The binder covers a patch of strand, loop and helix on the bacterial divalent-cation tolerance protein CutA, where acidic side chains lie among aromatic rings. The binder is a nanobody, numbered sequentially along its chain. All structures and binding changes here are a computational model's predictions, and none has been observed.

Target: MQYILVYTTLPKRRKARSILKTLLKERLVACGNIIKIDSGYWWEGEVVEDREYVLILKTRKELYEKLEKKILELHPYEVPMIVAWEIDKGFEGYLRWVDKETDEGREIHGEGKGGD

Starting nanobody: QVQLVESGGGLVQAGGSLRLSCAASGRTLSRGSVGWFRQAPGKEREFVAAIRLLRGRTYYADSVKGRFTISRDNAKNTVYLQMNSLKPEDTAVYYCAAGGHPRYPVGNQDNYDYWGQGTQVTVSS

In silico complex, binder last:
């Protein structure tokens, strides 16, 4: 298995869109989804109730370290949550498209079909 | 809308003290931070101190630790910066800033939504 979902949360939709745009431009991810959520978490000794945006990213497993580093550079939080899990099963045509769109040296003008 | 007004700046001799005030008006902020930043001529604006609005936890730049104290008076909606043992290198325009998200680093000025106009602090030899 060579593909992962990467999951991070952000405080604003615009920031999630901006990060996703950068990651796509750099070919670190093939696609991403943004989902509005309600959150609760401990921070500095308090329970914080918050509204956040999940960014779900799809890419090749070997890109995780580069991807994490780039997200950390862009992420507004002091301690961001960034986790990944392997895609156990997927439509083969989609997974080949993920390989294709995350290939180093591919021009940003690529005409790939797929997307999610 | 939040408006911030700094006061308490002025001229002081090295080794002296000043207390800056940042009075907030308009919408009451319940999360994020209130911070102090400073900018000397020809330099970039830098972090000085901040206080978190949730718990009152305080943060200081290394250059001011042990000399400066930030505090808050909720009844007056005012944040103070007590500056002791002042040095000529503390000379700058001091800005109060407010807002941001509780998970944002307090020292990142880009994360503050509201800024005051600044107050001059001049420390002479």
């Amino acid at each position: 298995m060579q593909y992962i979902l990467v999951y991070t949360t952000l405080p604003k939709r615009r920031k999630a869109r901006s990060i996703l745009k950068t990651l796509l431009k750099e070919r670190l991810v093939a696609c991403g989804n943004i989902i509005k959520i309600d959150s609760g978490y401990w921070w500095e000794g308090e329970v914080v109730e918050d509204r956040e945006y999940v960014l779900i990213l799809k890419t090749r497993k070997e890109l995780y370290e580069k991807l994490e580093k780039k997200i950390l550079e862009l992420h507004p939080y002091e301690v961001p949550m960034i986790v990944a899990w392997e895609i156990d099963k997927g439509f083969e045509g989609y997974l080949r498209w993920v390989d294709k769109e995350t290939d180093e040296g591919r021009e940003i003008h690529g005409e790939g079909k797929g997307g999610d | 809308q939040v408006q911030l007004v700094e006061s308490g700046g002025g001229l002081v001799q090295a080794g002296g003290s000043l207390r800056l005030s940042c009075a907030a008006s308009g919408r009451t902020l319940s999360r994020g931070s209130v911070g102090w930043f400073r900018q000397a001529p020809g330099k970039e604006r830098e972090f000085v101190a901040a206080i978190r609005l949730l718990r009152g936890r305080t943060y200081y730049a290394d250059s001011v630790k042990g000399r400066f104290t930030i505090s808050r008076d909720n009844a007056k909606n005012t944040v103070y910066l007590q500056m002791n043992s002042l040095k000529p290198e503390d000379t700058a325009v001091y800005y109060c800033a407010a807002g941001g998200h509780p998970r944002y680093p307090v020292g990142n000025q880009d994360n503050y939504d509201y800024w005051g106009q600044g107050t001059q602090v001049t420390v002479s030899s």

Each variant is made from, and compared with, the parent sequence, meaning the best design so far. Residues belong to the binder unless marked as the target's.

## Variant 1

Problem: Would R55G in CDR2, with P105K and D113E in CDR3, tighten or loosen the predicted grip on the target?

Solution: Tighten it, the model predicts. P105 rests against target E78, whereas K105 hydrogen-bonds to the backbone of target L72 and H75, pairs backbones with target P76 and packs against target Y77. G55 gives up the arginine's packing on target E46, and position 113 has no lasting contact before or after. Nearby, R52 and Y59 switch from target E44 to E78, R57 forms a salt bridge with target E44, and R31 loses its bridge to target D50. The lysine is a plausible contributor, though no substitution is isolated. This variant becomes the parent sequence.

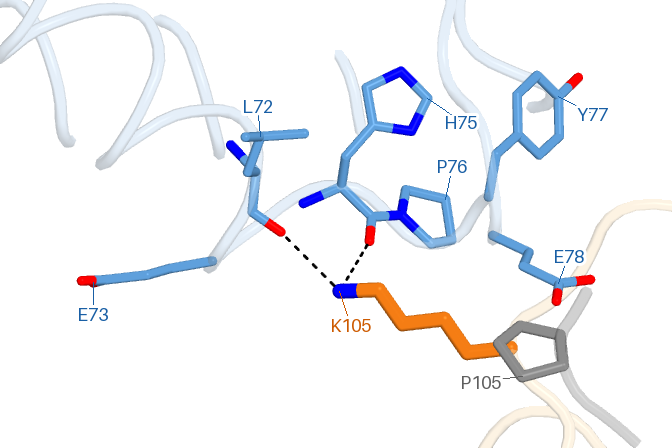
P105K near target L72, H75, P76 and Y77, with the old side chain gray, the new one orange and target residues blue. Here and below, any dashes link polar atoms that lie close in one sampled model; the text follows the consensus of the predictions, so the two can differ.

## Variant 2

Problem: With R31K in CDR1, is the nanobody predicted to bind less well than the parent sequence?

Solution: No, comparable binding is predicted. The charge is conserved, and neither side chain holds a steady contact with the target here. The parent sequence stays.

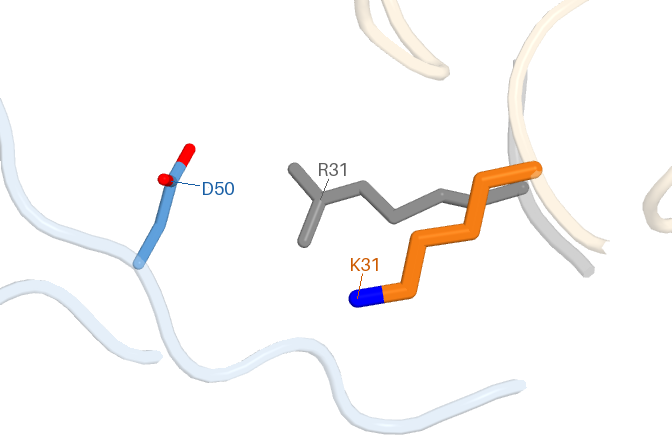
R31K beside target D50.

## Variant 3

Problem: Is any binding penalty predicted from L54Y, R57F and Y59F in CDR2?

Solution: Yes, a penalty, so none is kept. Y54 packs on target E46 as leucine does. F57 replaces a salt bridge to target E44 with packing, F59 lacks the hydroxyl that bonds to target E78, and R52 moves from target E78 to E44. Nonpolar rings may suit these carboxylates poorly, but the cost cannot be assigned to one substitution.

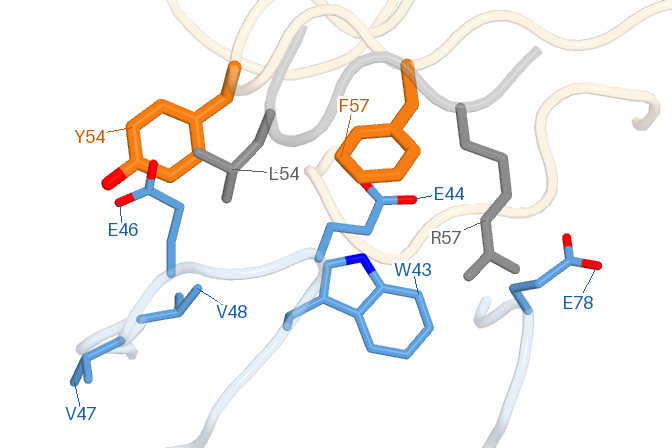
L54Y and R57F near target W43, E44 and E46.

## Variant 4

Problem: Does R52Y, in CDR2, show enhanced predicted affinity over the parent sequence?

Solution: No, diminished, and it is dropped. Tyrosine lies against target W43 but cannot reproduce the arginine's salt bridge with target E78, which Y59 also releases. Ring packing apparently does not make up for a positive charge in this acidic area.

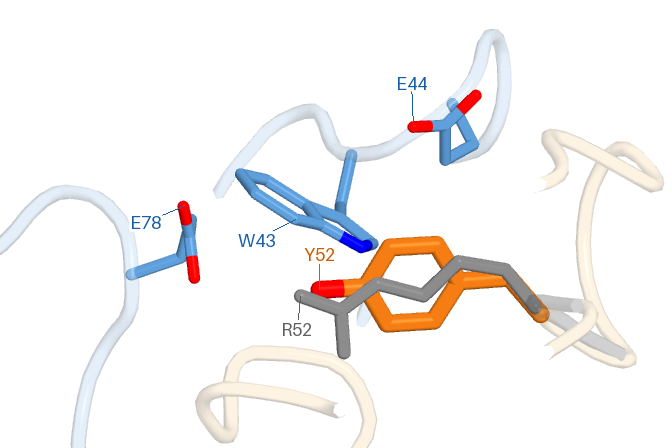
R52Y with target W43, E44 and E78.

## Variant 5

Problem: Is the computed effect of K105H on affinity positive, negative or null?

Solution: Strongly negative, so K105 stays. Histidine keeps the backbone pairing with target P76, but loses the hydrogen bonds to target L72 and H75 and packs on target E78 instead of Y77. Backbone carbonyls at the end of a helix welcome a positive donor, and histidine is probably too short and too weakly charged to serve.

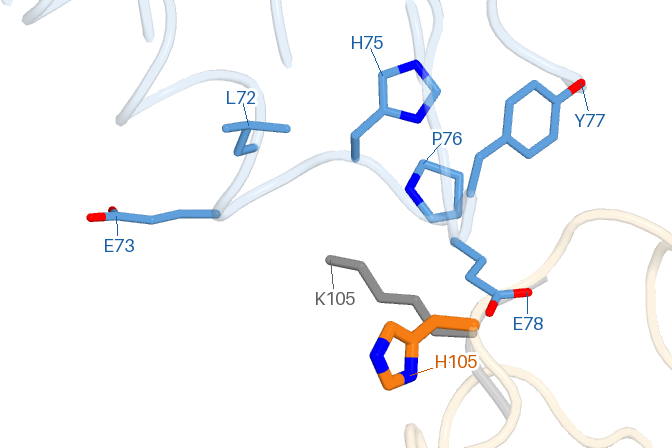
K105H among target L72, H75, P76, Y77 and E78.

## Variant 6

Problem: How does P102W, in CDR3, affect modelled recognition of the target?

Solution: Recognition looks essentially the same. Proline's backbone hydrogen bond to target W43 gives way to a bond with target Y41 and packing on target W43 and D50. Meanwhile Y59 releases target E78, and H101 loses its bond to target Y77. The large ring fits, but gains and losses seem to cancel, and P102 remains.

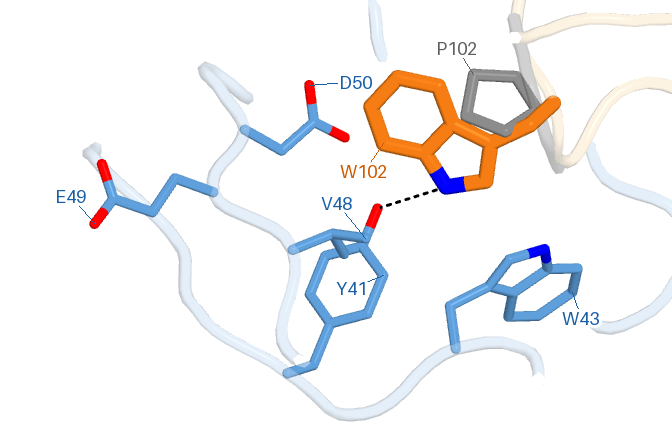
P102W near target Y41, W43 and D50.

## Variant 7

Problem: Would R52G tighten or loosen the modelled grip?

Solution: Loosen it greatly, by prediction, and it is discarded. Glycine removes the side chain that bridges to target E78, and the model finds no convincing placement for the binder. Since tyrosine costs less, bulk at this position may matter as well as charge.

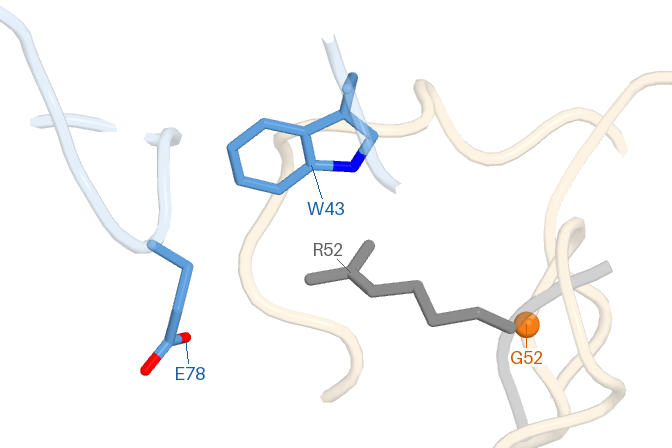
R52G with target W43 and E78.

## Variant 8

Problem: With R103L in CDR3, is the nanobody expected to bind less well than the parent sequence?

Solution: Yes, far weaker binding is predicted. R103 lies against target Y41, W43 and Y77, forms a salt bridge with target E52 and pairs backbones with target E78. Arginine's flat, charged tip suits aromatic walls with an acid nearby. Leucine offers only hydrocarbon, and no reliable complex emerges. R103 stays.

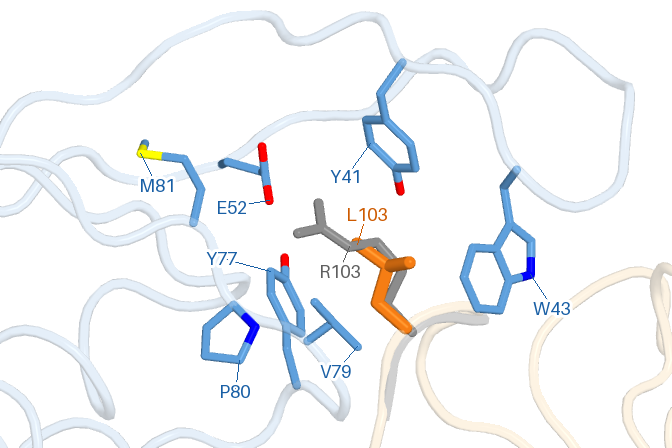
R103L among target Y41, W43, E52 and Y77.

## Variant 9

Problem: Is any binding penalty expected from L54V, R57G and R103Y together?

Solution: Yes, a large one, and the set is dropped. It alters the residue packed on target E46 and removes the arginines that bridge to target E44 and E52. The binder's position becomes too uncertain to read new contacts, and this variant alone cannot apportion the loss.

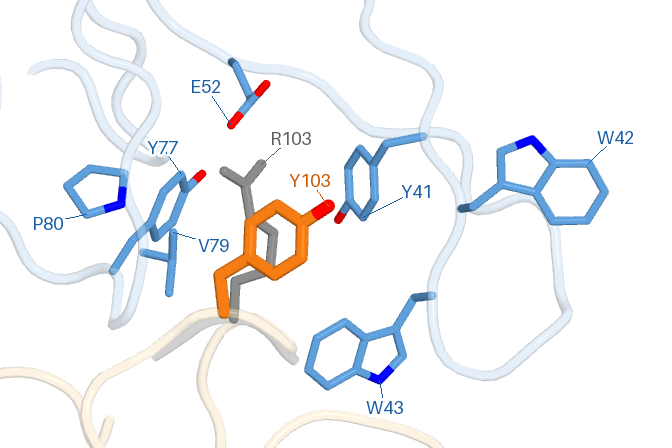
R103Y with target Y41, W43, E52 and Y77.

## Variant 10

Problem: Does R103Y alone show enhanced predicted affinity?

Solution: No, sharply diminished, again without a trustworthy placement. This substitution is therefore enough to account for the previous result. A ring might seem a match for the target's aromatics, but tyrosine is broad, stiff and unable to form the salt bridge with target E52. The parent sequence stands.

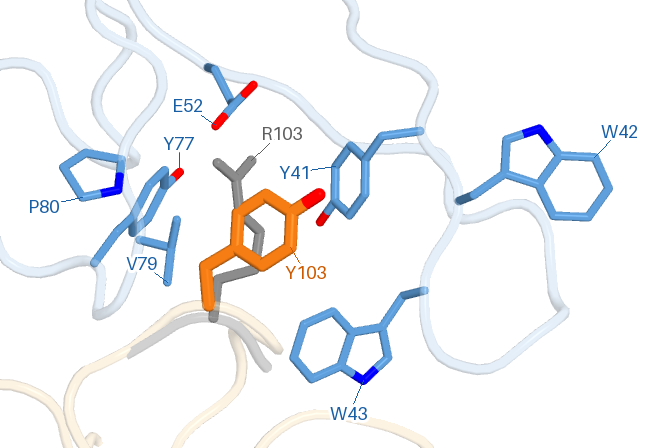
R103Y, made singly, among target Y41, W43, E52 and Y77.

## Variant 11

Problem: Is the computed effect of L54M on affinity positive, negative or null?

Solution: Null. Methionine packs on target E46 much as leucine does, suggesting some freedom of shape here. R57 loses its salt bridge with target E44 at no evident cost, so that bridge may be dispensable. L54M is not carried forward.

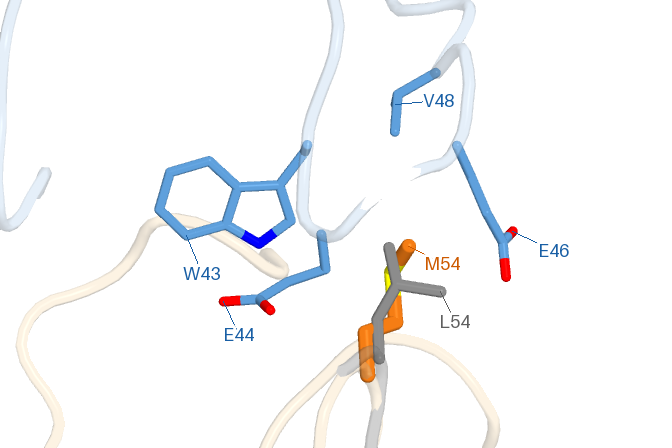
L54M near target W43, E44 and E46.

## Variant 12

Problem: What do L54V, G55Y and Y59N together do to modelled recognition?

Solution: They leave it about the same, and are not kept. Where glycine only grazes target E44, Y55 hydrogen-bonds to its backbone and packs against both it and target E46. However, the smaller V54 hardly reaches target E46, and N59 lets go of target E78, which R57 picks up. H101 also loses its bond to target Y77. The contacts seem redistributed with no net gain.

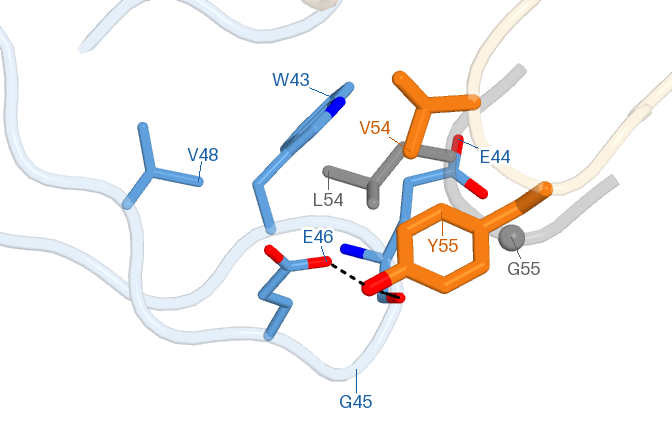
G55Y and L54V near target W43, E44 and E46.

## Variant 13

Problem: Would G55Y by itself tighten or loosen the predicted grip?

Solution: Loosen it, the model predicts, so G55 remains. Y55 makes the same contacts as in the previous variant, and R52 gains a bridge to target E44, but Y59 releases target E78 and H101 loses its bond to target Y77. L54V or Y59N may have helped the loop accommodate the ring; the contacts do not settle this.

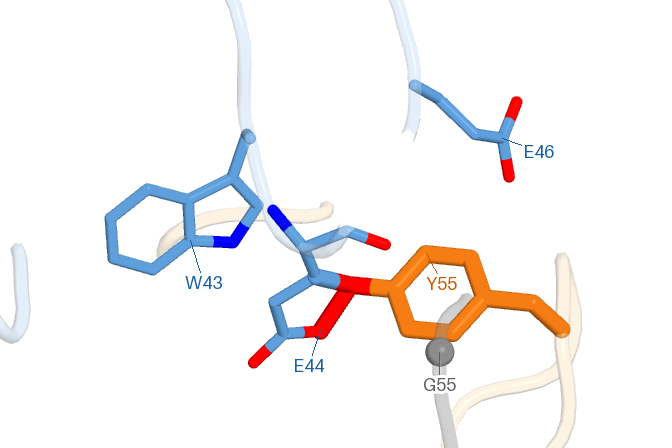
G55Y with target W43, E44 and E46.

## Variant 14

Problem: Is the R103N variant predicted to bind less well than the parent sequence?

Solution: Yes, weaker binding is predicted, though the loss is smaller than with leucine or tyrosine. Asparagine retains the packing on target W43 and Y77 and the backbone pairing with target E78, and bonds to the backbone of target V79. It loses the bridge to target E52 and the packing on target Y41, while R52 and Y59 release target E78. A small polar group apparently preserves the fit without matching arginine's reach and charge. R103 is retained.

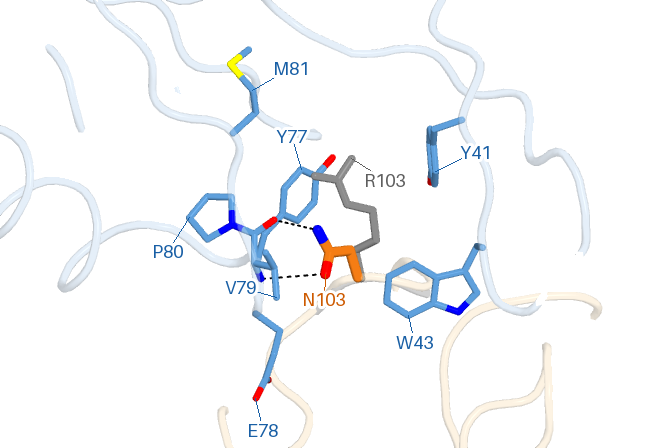
R103N among target Y41, W43, Y77, E78 and V79.

## Variant 15

Problem: Is any binding penalty predicted from R31K, L54I and H101N together?

Solution: None; the prediction is a bonus. K31 now forms a salt bridge with target D50 and bonds to the backbone of target E49. I54 packs on target W43 in place of E46. N101 keeps histidine's hydrogen bonds to target D50 and Y77, trading packing on target P11 for D50. P102 gains packing on target W43 and V48, and R103 also bridges to target D50, although R52 and Y59 release target E78.

R31K alone makes no difference in the same parent sequence, so its new contacts probably depend on the accompanying substitutions. All three enter the new parent sequence.

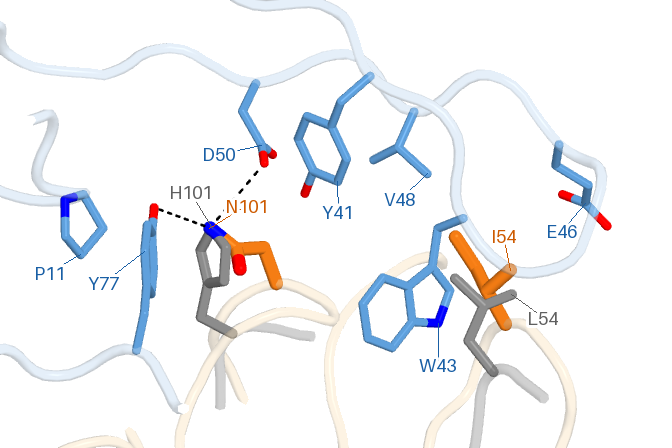
H101N and L54I near target W43, E46, D50 and Y77.

## Variant 16

Problem: Does the variant with R52G, N101T and N108V show enhanced predicted affinity?

Solution: No, greatly diminished, and it is discarded. G52 loses the arginine's packing on target W43, and T101 loses hold of target D50 and Y77. The binder shifts, pulling K31 and I54 away, while the previously unengaged position 108 touches target P76. R52G is a likely contributor, given its earlier result, but is not isolated here.

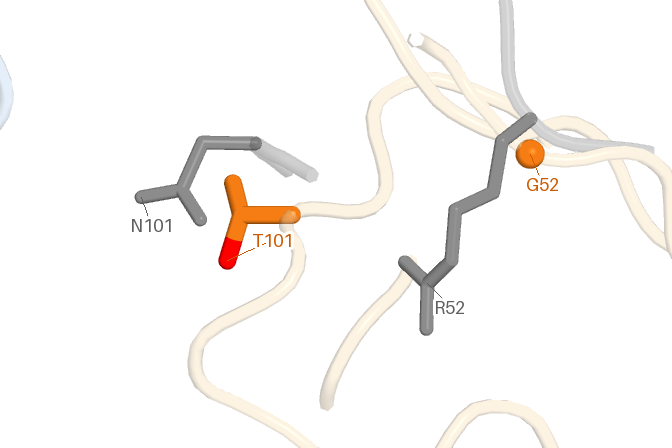
N101T and R52G, with the old binder overlaid on the new pose and no target residue near enough to draw.

## Variant 17

Problem: Is the computed effect of S33L, in CDR1, on affinity positive, negative or null?

Solution: Positive, and it is carried forward. Neither serine nor leucine makes a lasting contact with the target. Elsewhere, R52 regains its bridge to target E78, R57 packs on target E44, and P102 exchanges target V48 for Y41. Leucine may brace the neighbouring loops, though the contacts show no direct cause.

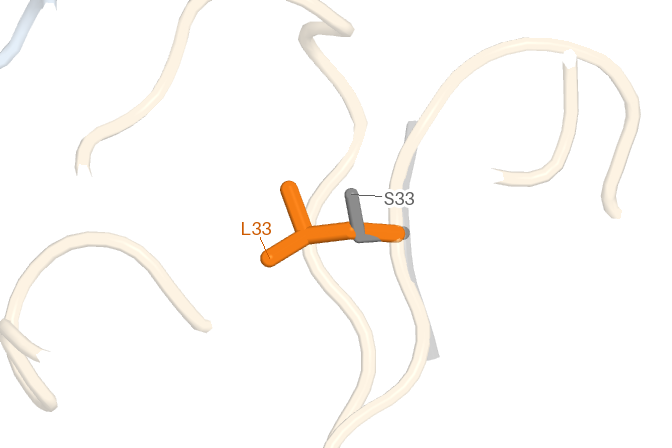
S33L, with no target residue near enough to draw.

## What this target wants

The best design is variant 17, carrying R31K, S33L, L54I, R55G, H101N, P105K and D113E. Its predicted binding is far better than that of the starting nanobody, with moderate confidence in the modelled interface.

Final nanobody: QVQLVESGGGLVQAGGSLRLSCAASGRTLSKGLVGWFRQAPGKEREFVAAIRLIGGRTYYADSVKGRFTISRDNAKNTVYLQMNSLKPEDTAVYYCAAGGNPRYKVGNQDNYEYWGQGTQVTVSS

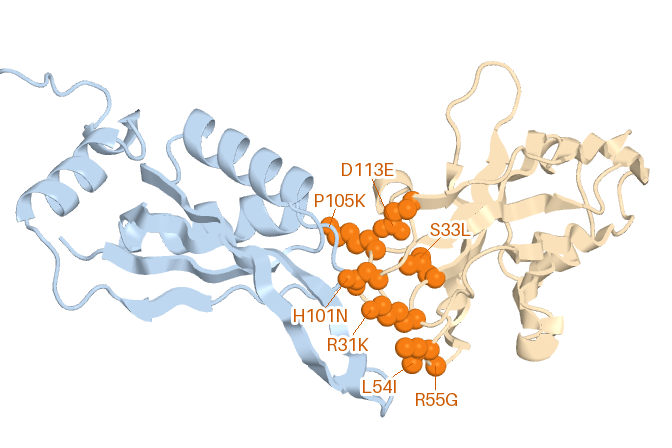
The final complex, with the target pale blue, the binder pale orange and side chains that differ from the start as orange spheres.

The predictions favor an interface centred on CDR3. Position 103 calls for arginine, lying among target Y41, W43 and Y77 and reaching target D50 and E52. Position 105 calls for a long, positive donor, here lysine, to meet the backbone of target L72 and H75. Around them, N101 bonds to target Y77, P102 packs on target Y41 and W43, and Y104 covers target P11, P76 and Y77.

In CDR2, the predictions favor arginine at 52, against target W43 and E78, and accept a medium-sized hydrophobic residue at 54. Leucine at 33 seems to help indirectly. K31, R57 and E113 pair with target D50, E44 and K12 respectively, though their individual value is unproven.

The substitutions to avoid are leucine, tyrosine or asparagine at 103, histidine at 105, glycine or tyrosine at 52, and tyrosine at 55 on its own. Added aromatic bulk brings no predicted gain in any variant tried; the model prefers long, positive side chains placed where they can reach the target's acids and backbone carbonyls.